# Side-chain edits in a nanobody directed at Gimesia MoeB

The starting design was a 126-residue nanobody (VHH), modelled with all three CDR loops against a surface of helices, strands and loops on its target, the molybdopterin biosynthesis protein MoeB from Gimesia.

Target sequence: MQTISTTELRGKMQRNEKGILVNTLTQDEFEKAHIPNSLNIPEQQDDFVSQVEQAAGSKELPVIVYCASQECGSSEQAAQKLEQAGFSNVYDYEGGANSWSEAGEQLVAGA

Starting design: QVQLQESGGGLVQAGGSLRLSCAASGSLSRFVLLGWYRQAPGKEREFVAGITFNGNTYYADSVKGRFTISRDNAKNTVYLQMNSLKPEDTAVYYCAVAKHADIWRGFTDPAKYDYWGQGTQVTVSS

Modelled complex:
Amino acid sequence: MQTISTTELRGKMQRNEKGILVNTLTQDEFEKAHIPNSLNIPEQQDDFVSQVEQAAGSKELPVIVYCASQECGSSEQAAQKLEQAGFSNVYDYEGGANSWSEAGEQLVAGA
Amino acid sequence: QVQLQESGGGLVQAGGSLRLSCAASGSLSRFVLLGWYRQAPGKEREFVAGITFNGNTYYADSVKGRFTISRDNAKNTVYLQMNSLKPEDTAVYYCAVAKHADIWRGFTDPAKYDYWGQGTQVTVSS
Repeated sequence: MQTISTTELRGKMQRNEKGILVNTLTQDEFEKAHIPNSLNIPEQQDDFVSQVEQAAGSKELPVIVYCASQECGSSEQAAQKLEQAGFSNVYDYEGGANSWSEAGEQLVAGA
Repeated sequence: QVQLQESGGGLVQAGGSLRLSCAASGSLSRFVLLGWYRQAPGKEREFVAGITFNGNTYYADSVKGRFTISRDNAKNTVYLQMNSLKPEDTAVYYCAVAKHADIWRGFTDPAKYDYWGQGTQVTVSS
């Protein structure tokens, strides 16, 4: 399992790199605050892996998972599930929404 | 390729309701995001509502609580139920779909969407 920093994630967005950004929290938590351009696919739901595959269109597309902060474990668990299912390019943004905001980046609420 | 055709537009008095339909020529289940946009004369196209493949819905603040997006995969159709219509809702309404997510385009960015309908006129009289 690979990790990704705020600087690396910002760079991928600025370069328009292919990939999806997955918020692994519940829908209620996602609606309170999330990184722009995120899809909400809660890690706890039974069909998590199949929904990520549907959103990505393949198991080779880069998938970046994140949750609220370094202390939130759902993104690490999500990354492990995806790797075990054969995804080849999985990144855990461990700092999550909190690190994104602390770096001066924008979070959005609602949809 | 998929083709999208909107219907259900028309003239309605303020406070009234309309339901827009967007028929797709193929299966909607392969799209990550389905959405509605509108464009009033002299203005840029603006996001109205979206629904993701897994059922999450998103609304512009100006329509939240009045409009409801839904879809029927069996009929390959996306709907926009518009209640409590106001004159400022007057616009051409477009449906749009996206095959893929990406990390640089948000759900409200029109460049996210791969296929667009032709539009249907909604006119709300005072």

In CDR3, I103 lay against target K12, M13, G19, I20 and L21, with W104 beside it on target M13 and N16 to K18. V32, A101 and F107 gathered around target L39. In CDR2, F53 rested on the target helix bearing Q51, Q54 and A55, while N54 hydrogen-bonded to target Q51 and the backbone of target N40.

All structures and changes in binding described here were computed, and none was measured. Numbering is sequential along each chain and follows no antibody scheme; residues belong to the binder unless assigned to the target. Each variant was made from the best design so far, called the working design.

Variant 1. Predicted affinity after F53V and N54Q stood far below that of the starting design. Valine removed the ring that had covered the target helix, and glutamine lengthened the side chain bridging target N40 and Q51. Either could have spoiled a close fit, but the variant could not be placed reliably, so its contacts were unknown.

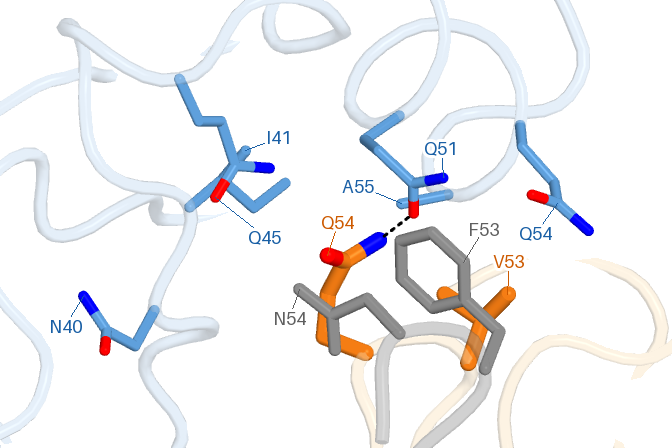
F53V and N54Q near target N40, Q51, Q54 and A55, with old side chains gray, new ones orange and target residues blue. In every panel, a dashed line is a polar contact in that particular model; a bond that most other predictions lack is treated as absent in the text.

Variant 2. Carrying F53I and A101I, the binder was severely impaired in predicted binding relative to the starting design. No dependable pose emerged. A branched side chain may have been a poor substitute for the flat ring on the helix, or isoleucine may have crowded the spot where A101 had met target L39.

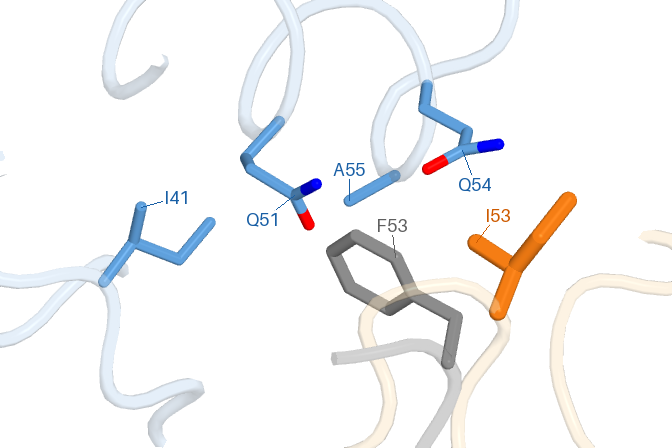
F53I beside target I41, Q51, Q54 and A55.

Variant 3. Grafting D102T and I103T onto the starting design improved its modelled grip on the target. D102 had only grazed the target, whereas T102 formed a main-chain hydrogen bond with target G19. T103 gave up the extensive packing of isoleucine and merely brushed target N16, E17 and G19. H100 gained contacts with target Q54 and A56, W104 reached target G19, and A101 left target L39. The benefit therefore seemed to come from a reseating of CDR3. Both edits were carried forward.

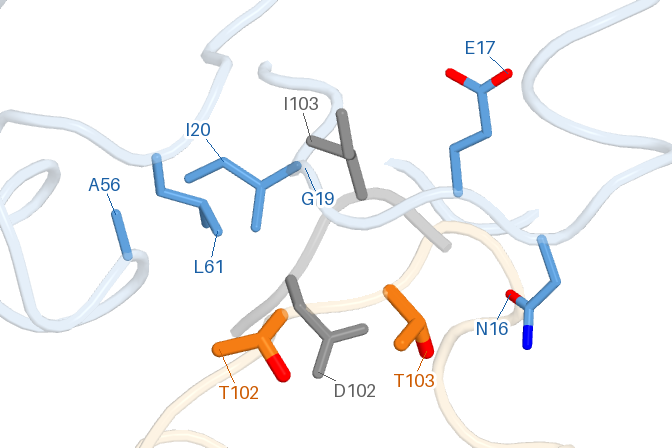
D102T and I103T near target N16, E17, G19 and L61, with the old binder laid onto the new pose.

Variant 4. For G55D and R105S, the prediction was better binding than the working design's. Position 55, previously without a stable contact, gained a hydrogen bond from its backbone to target Q27. S105 kept the backbone bond to target N16 but lost arginine's packing there and its bond to target Q14. Elsewhere, R30 bonded to target Q54 and V32 met target L39. Replacing a flexible glycine may have steadied CDR2 enough to offset the losses. Both edits were kept.

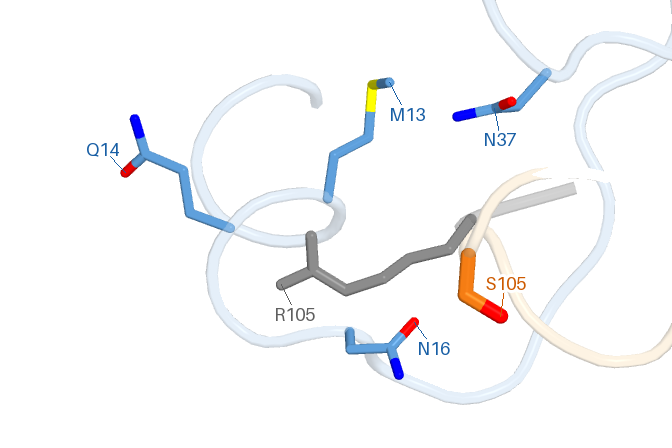
R105S beside target M13, Q14, N16 and N37.

Variant 5. After V32Y and T103I, computed affinity fell far below that of the working design. V32 had fitted against target L39, Q54 and A55, and T103 had shared a main-chain bond with target G19. The variant had no trustworthy pose. Since isoleucine had been accommodated at 103 in the starting design, crowding by tyrosine was the likelier cause.

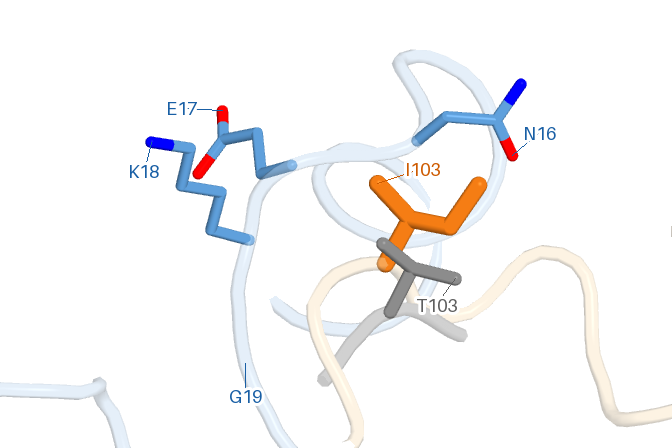
T103I beside target N16, E17, K18 and G19.

Variant 6. With W104F and F107V, the binder was predicted to bind better than the working design. W104 had by then moved onto the patch first occupied by I103, touching target K12, M13, E17 to L21, and I64. Phenylalanine retained all of this packing and formed main-chain bonds with target E17 and G19 in place of one to target N37. The smaller ring may have let the backbone settle more closely. V107 gave up the packing on target S38 and L39, and V32 and T52 also withdrew from target L39, while N56 gained a bond to target N40. Both edits entered the working design.

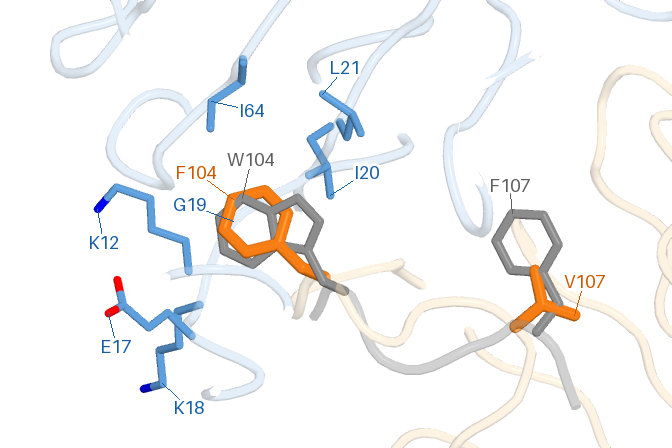
W104F and F107V, shown with target K12, E17, G19, L21 and I64.

Variant 7. Adding D55Y and T102V to the working design loosened its predicted hold. Tyrosine, like aspartate, only skimmed target Q27. V102 preserved the main-chain bond to target G19 but lost threonine's contact with target L61. The two more hydrophobic side chains thus brought no new packing.

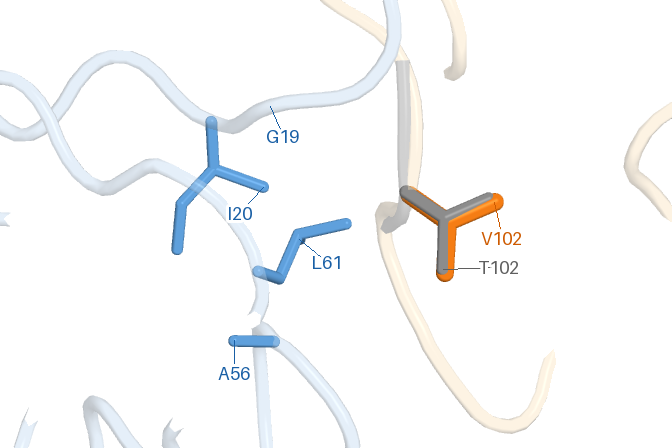
T102V among target G19, I20, A56 and L61.

Variant 8. Modelling of T103S and F104W indicated weaker binding than the working design's. Serine lost the hydrogen bond from T103 to target N16. Tryptophan covered the same patch as phenylalanine, plus target N16, but traded the main-chain bonds with target E17 and G19 for a side-chain bond to the backbone of target E17. Backbone pairing may have mattered more here than a larger ring.

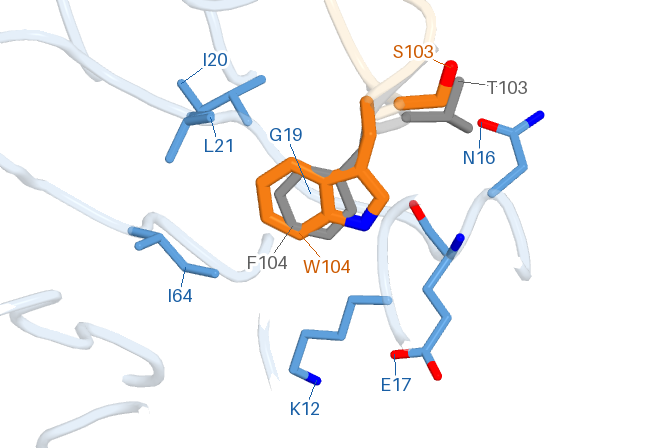
T103S and F104W near target N16, E17, G19, L21 and I64.

Variant 9. Expected affinity after T52L and T57I lay far below that of the working design. L52 made fuller contact with target L39 than threonine had. I57 still touched target A111 but, lacking a hydroxyl, lost the hydrogen bond to its backbone. F53 also shifted from target I41 to target A55. The added nonpolar contact apparently did not repay the lost bond and the disturbance to CDR2.

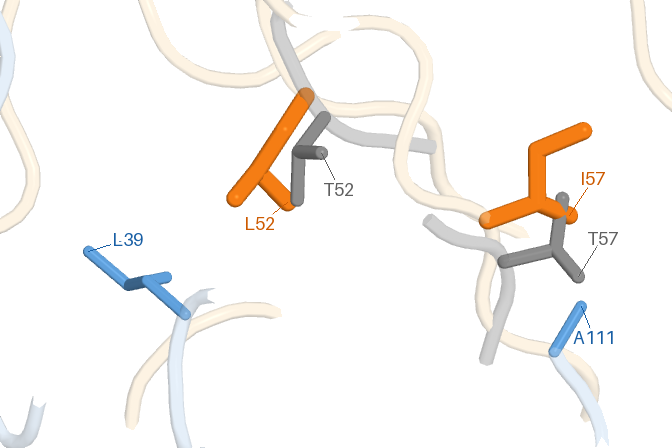
T52L and T57I with target L39 and A111.

Variant 10. Bearing F53L, T102Q and T103E, the binder was weaker than the working design in computed binding. Q102 added a hydrogen bond to the backbone of target A56, and E103 added packing against target N16 and K18. L53, however, scarcely reached target Q51 and Q54 and lost target I41. Losing the ring plausibly outweighed the CDR3 gains, although ordering two long, flexible side chains could also have carried a cost.

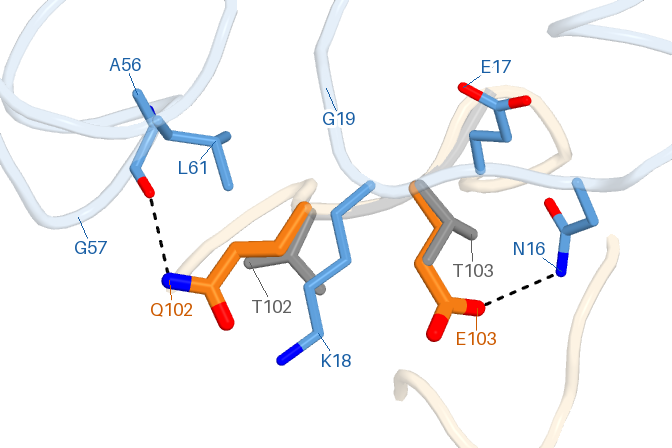
T102Q and T103E near target N16, K18, G19, A56 and L61.

Variant 11. Introducing V32A and T102R greatly loosened the working design's modelled grip. Alanine appeared too short to fill valine's place against target Q54 and A55. R102 kept the main-chain bond to target G19 but lost target L61 and found no partner for its charge. F53 also lost contact with target I41.

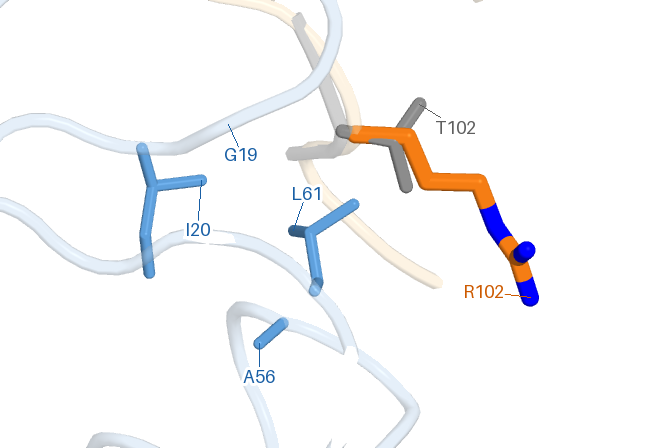
T102R among target G19, I20, A56 and L61.

Variant 12. The prediction for S29T and T103M was poorer binding than the working design's. T29 retained the backbone bond to target Q54. Methionine lay along target N16, E17 and K18 but lost threonine's hydrogen bond to target N16, while S105 gained a backbone bond to target N37. A small hydroxyl-bearing residue may have suited this polar target loop better than a long nonpolar one.

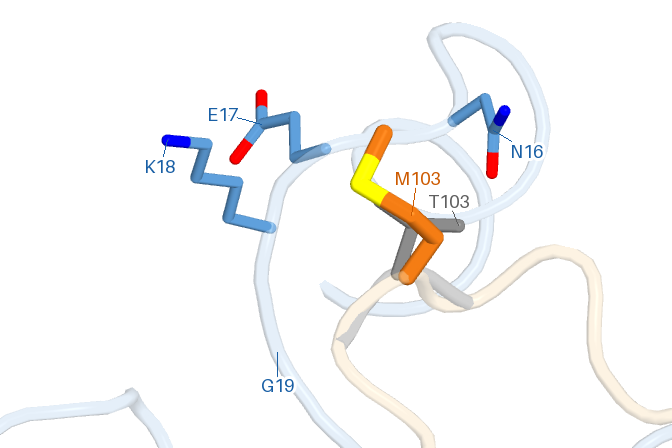
T103M beside target N16, E17, K18 and G19.

Variant 13. With D55G and T108P, predicted affinity stood well below that of the working design, a large loss. Only light touches disappeared, from D55 to target Q27 and from T108 to target N37, and F53 and S105 even gained contacts. The contacts therefore did not explain the result. Glycine's freedom or proline's rigidity may have altered the preferred shapes of the loops.

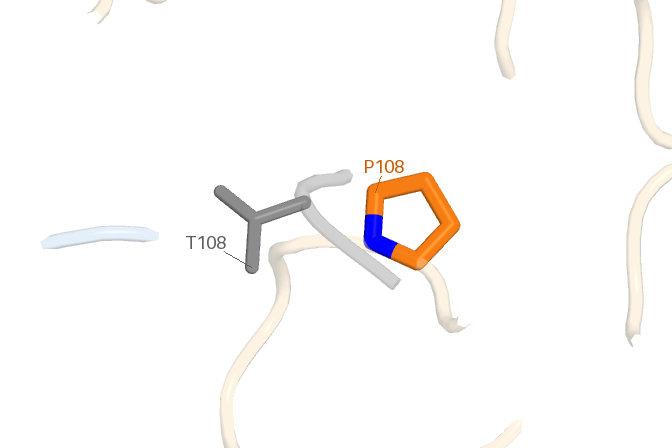
T108P, with the old binder laid onto the new pose and no target residue near enough to be drawn.

Variant 14. Carrying F31L and T103S, the binder was impaired in modelled binding relative to the working design. Position 31 stayed at the fringe of target Q54, and serine this time kept the bonds to both target N16 and G19. The contacts offered no explanation, though both variants containing T103S had now fared worse.

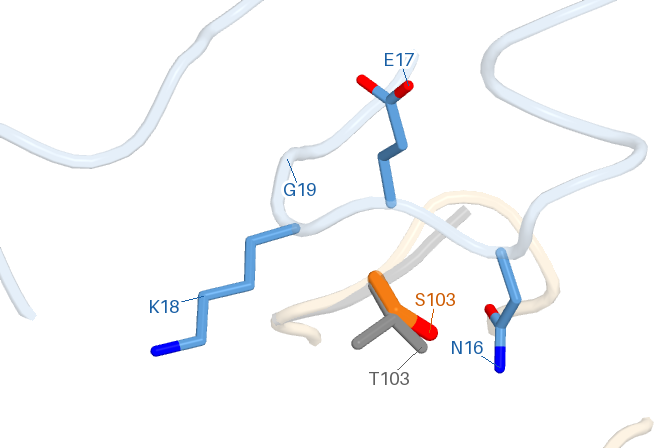
T103S beside target N16, E17, K18 and G19.

Variant 15. Grafting T52R and N54D onto the working design sharply weakened its predicted hold. The resulting pose was too uncertain to interpret. Aspartate lacks the amide with which N54 could donate hydrogen bonds toward target N40 and Q51, and arginine introduced bulk and charge near the nonpolar target L39. Either could have been responsible.

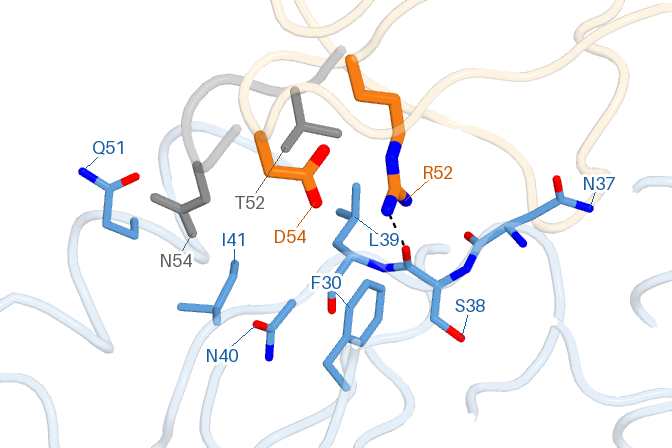
T52R and N54D near target F30, L39, N40, I41 and Q51.

Variant 16. For L28I, S105R and A111S, modelling gave stronger binding than the working design's. Binder positions 28 and 111 had no lasting target contact before or after. The restored arginine hydrogen-bonded to the backbone of target M13 and Q14 and lay against target N16 and N37. N56 and Y58 gained packing, F53 exchanged target I41 for target A55, and S29 lost its bond to target Q54. Arginine suits the exposed carbonyls at a helix end and was the likeliest contributor, which would suggest that variant 4 had improved despite R105S. Neither variant isolated it. All three edits were carried forward.

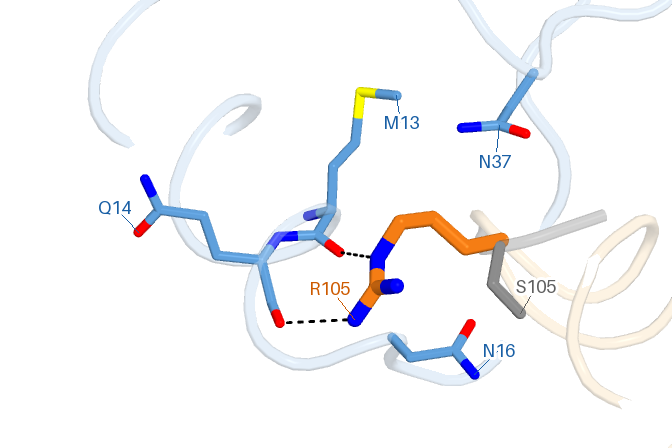
S105R beside target M13, Q14, N16 and N37.

Variant 17. Computed affinity after V32I and F104W dropped far below that of the working design. As in variant 8, tryptophan kept the packing but forfeited the main-chain bonds with target E17 and G19. I32 still lay on target Q54 and A55, whereas F53 left both for target I41, suggesting that the slightly larger side chain had displaced its neighbour.

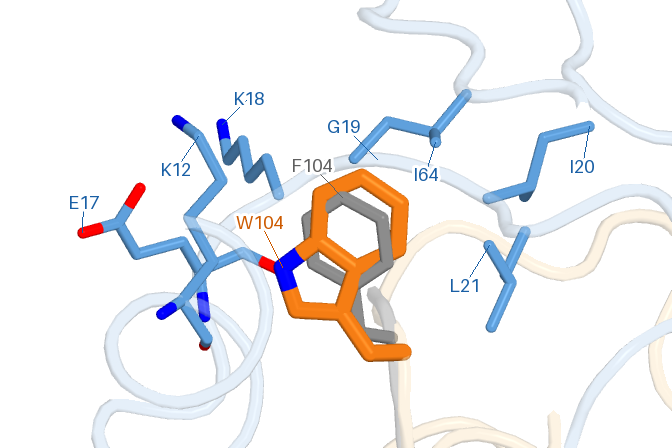
F104W among target K12, E17, G19, L21 and I64.

Variant 18. With V32H and N56Y, the binder was predicted to bind far less well than the working design. N56 had nestled against target F30 and N40 and bonded to the latter's backbone, and V32 had sat on the target helix. No reliable pose was obtained, but rings may have been too large for either site.

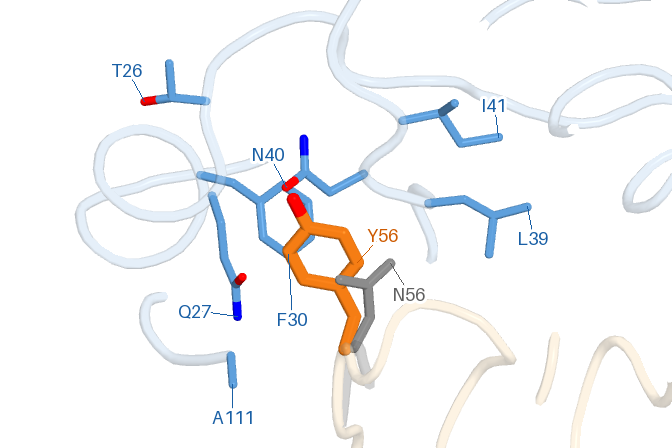
N56Y near target Q27, F30, L39 and N40, with the variant laid onto the earlier design's pose.

Variant 19. Placing V32S and N54S in the working design greatly loosened its expected grip. S32 made only glancing contact with target Q54 and A55. S54 held the bond to the backbone of target N40 but no longer reached target Q51, and N56, F104 and R105 also shed contacts. Both serines seemed too small for the roles they inherited.

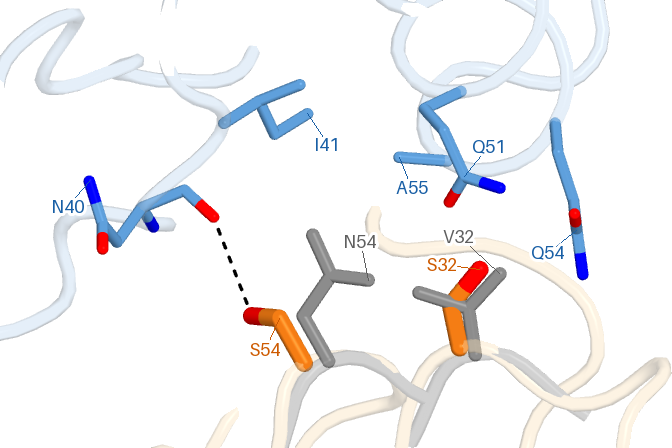
V32S and N54S near target N40, I41, Q51, Q54 and A55.

The best design overall was variant 16, which had a confidently modelled interface and was predicted to bind far better than the starting design. It differed from the start by L28I, G55D, D102T, I103T, W104F, F107V and A111S.

Final design: QVQLQESGGGLVQAGGSLRLSCAASGSISRFVLLGWYRQAPGKEREFVAGITFNDNTYYADSVKGRFTISRDNAKNTVYLQMNSLKPEDTAVYYCAVAKHATTFRGVTDPSKYDYWGQGTQVTVSS

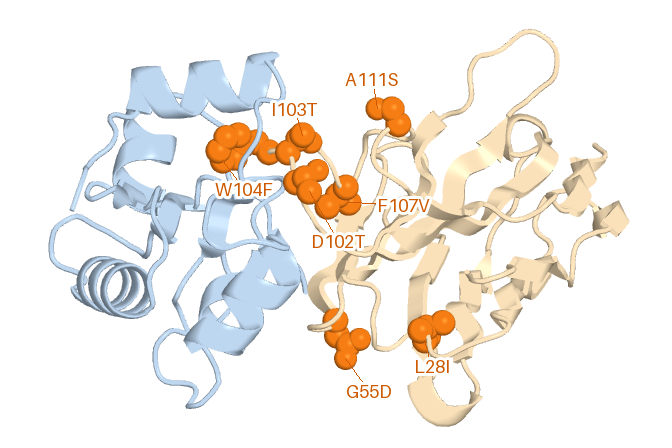
The whole final complex, with the target pale blue, the binder pale orange and side chains that differ from the start as orange spheres.

Because edits always came in groups, preferences at single positions remain inferences. The predictions favored a CDR3 whose backbone at 102 to 104 paired with the target loop around E17 and G19. Threonines suited 102 and 103, phenylalanine at 104 covered the patch formed by target M13, I20, L21 and I64, and arginine at 105 reached the backbone of target M13 and Q14. Around the target helix bearing Q51 to A55, they favored a compact valine at 32, an aromatic ring at 53 and an asparagine at 54 linking target N40 and Q51. N56, T57, Y58, H100 and A101 supported these with further bonds to the target backbone.

The predictions disfavored every variant that replaced V32, F53 or N54, as well as those with a bulkier residue at 52 or 56, a return to tryptophan at 104, or glycine at 55 combined with proline at 108. Added bulk or hydrophobic contact did not appear to help where it cost a hydrogen bond. On this surface the predictions favored closely sized side chains that left the binder free to hydrogen-bond with the target's backbone.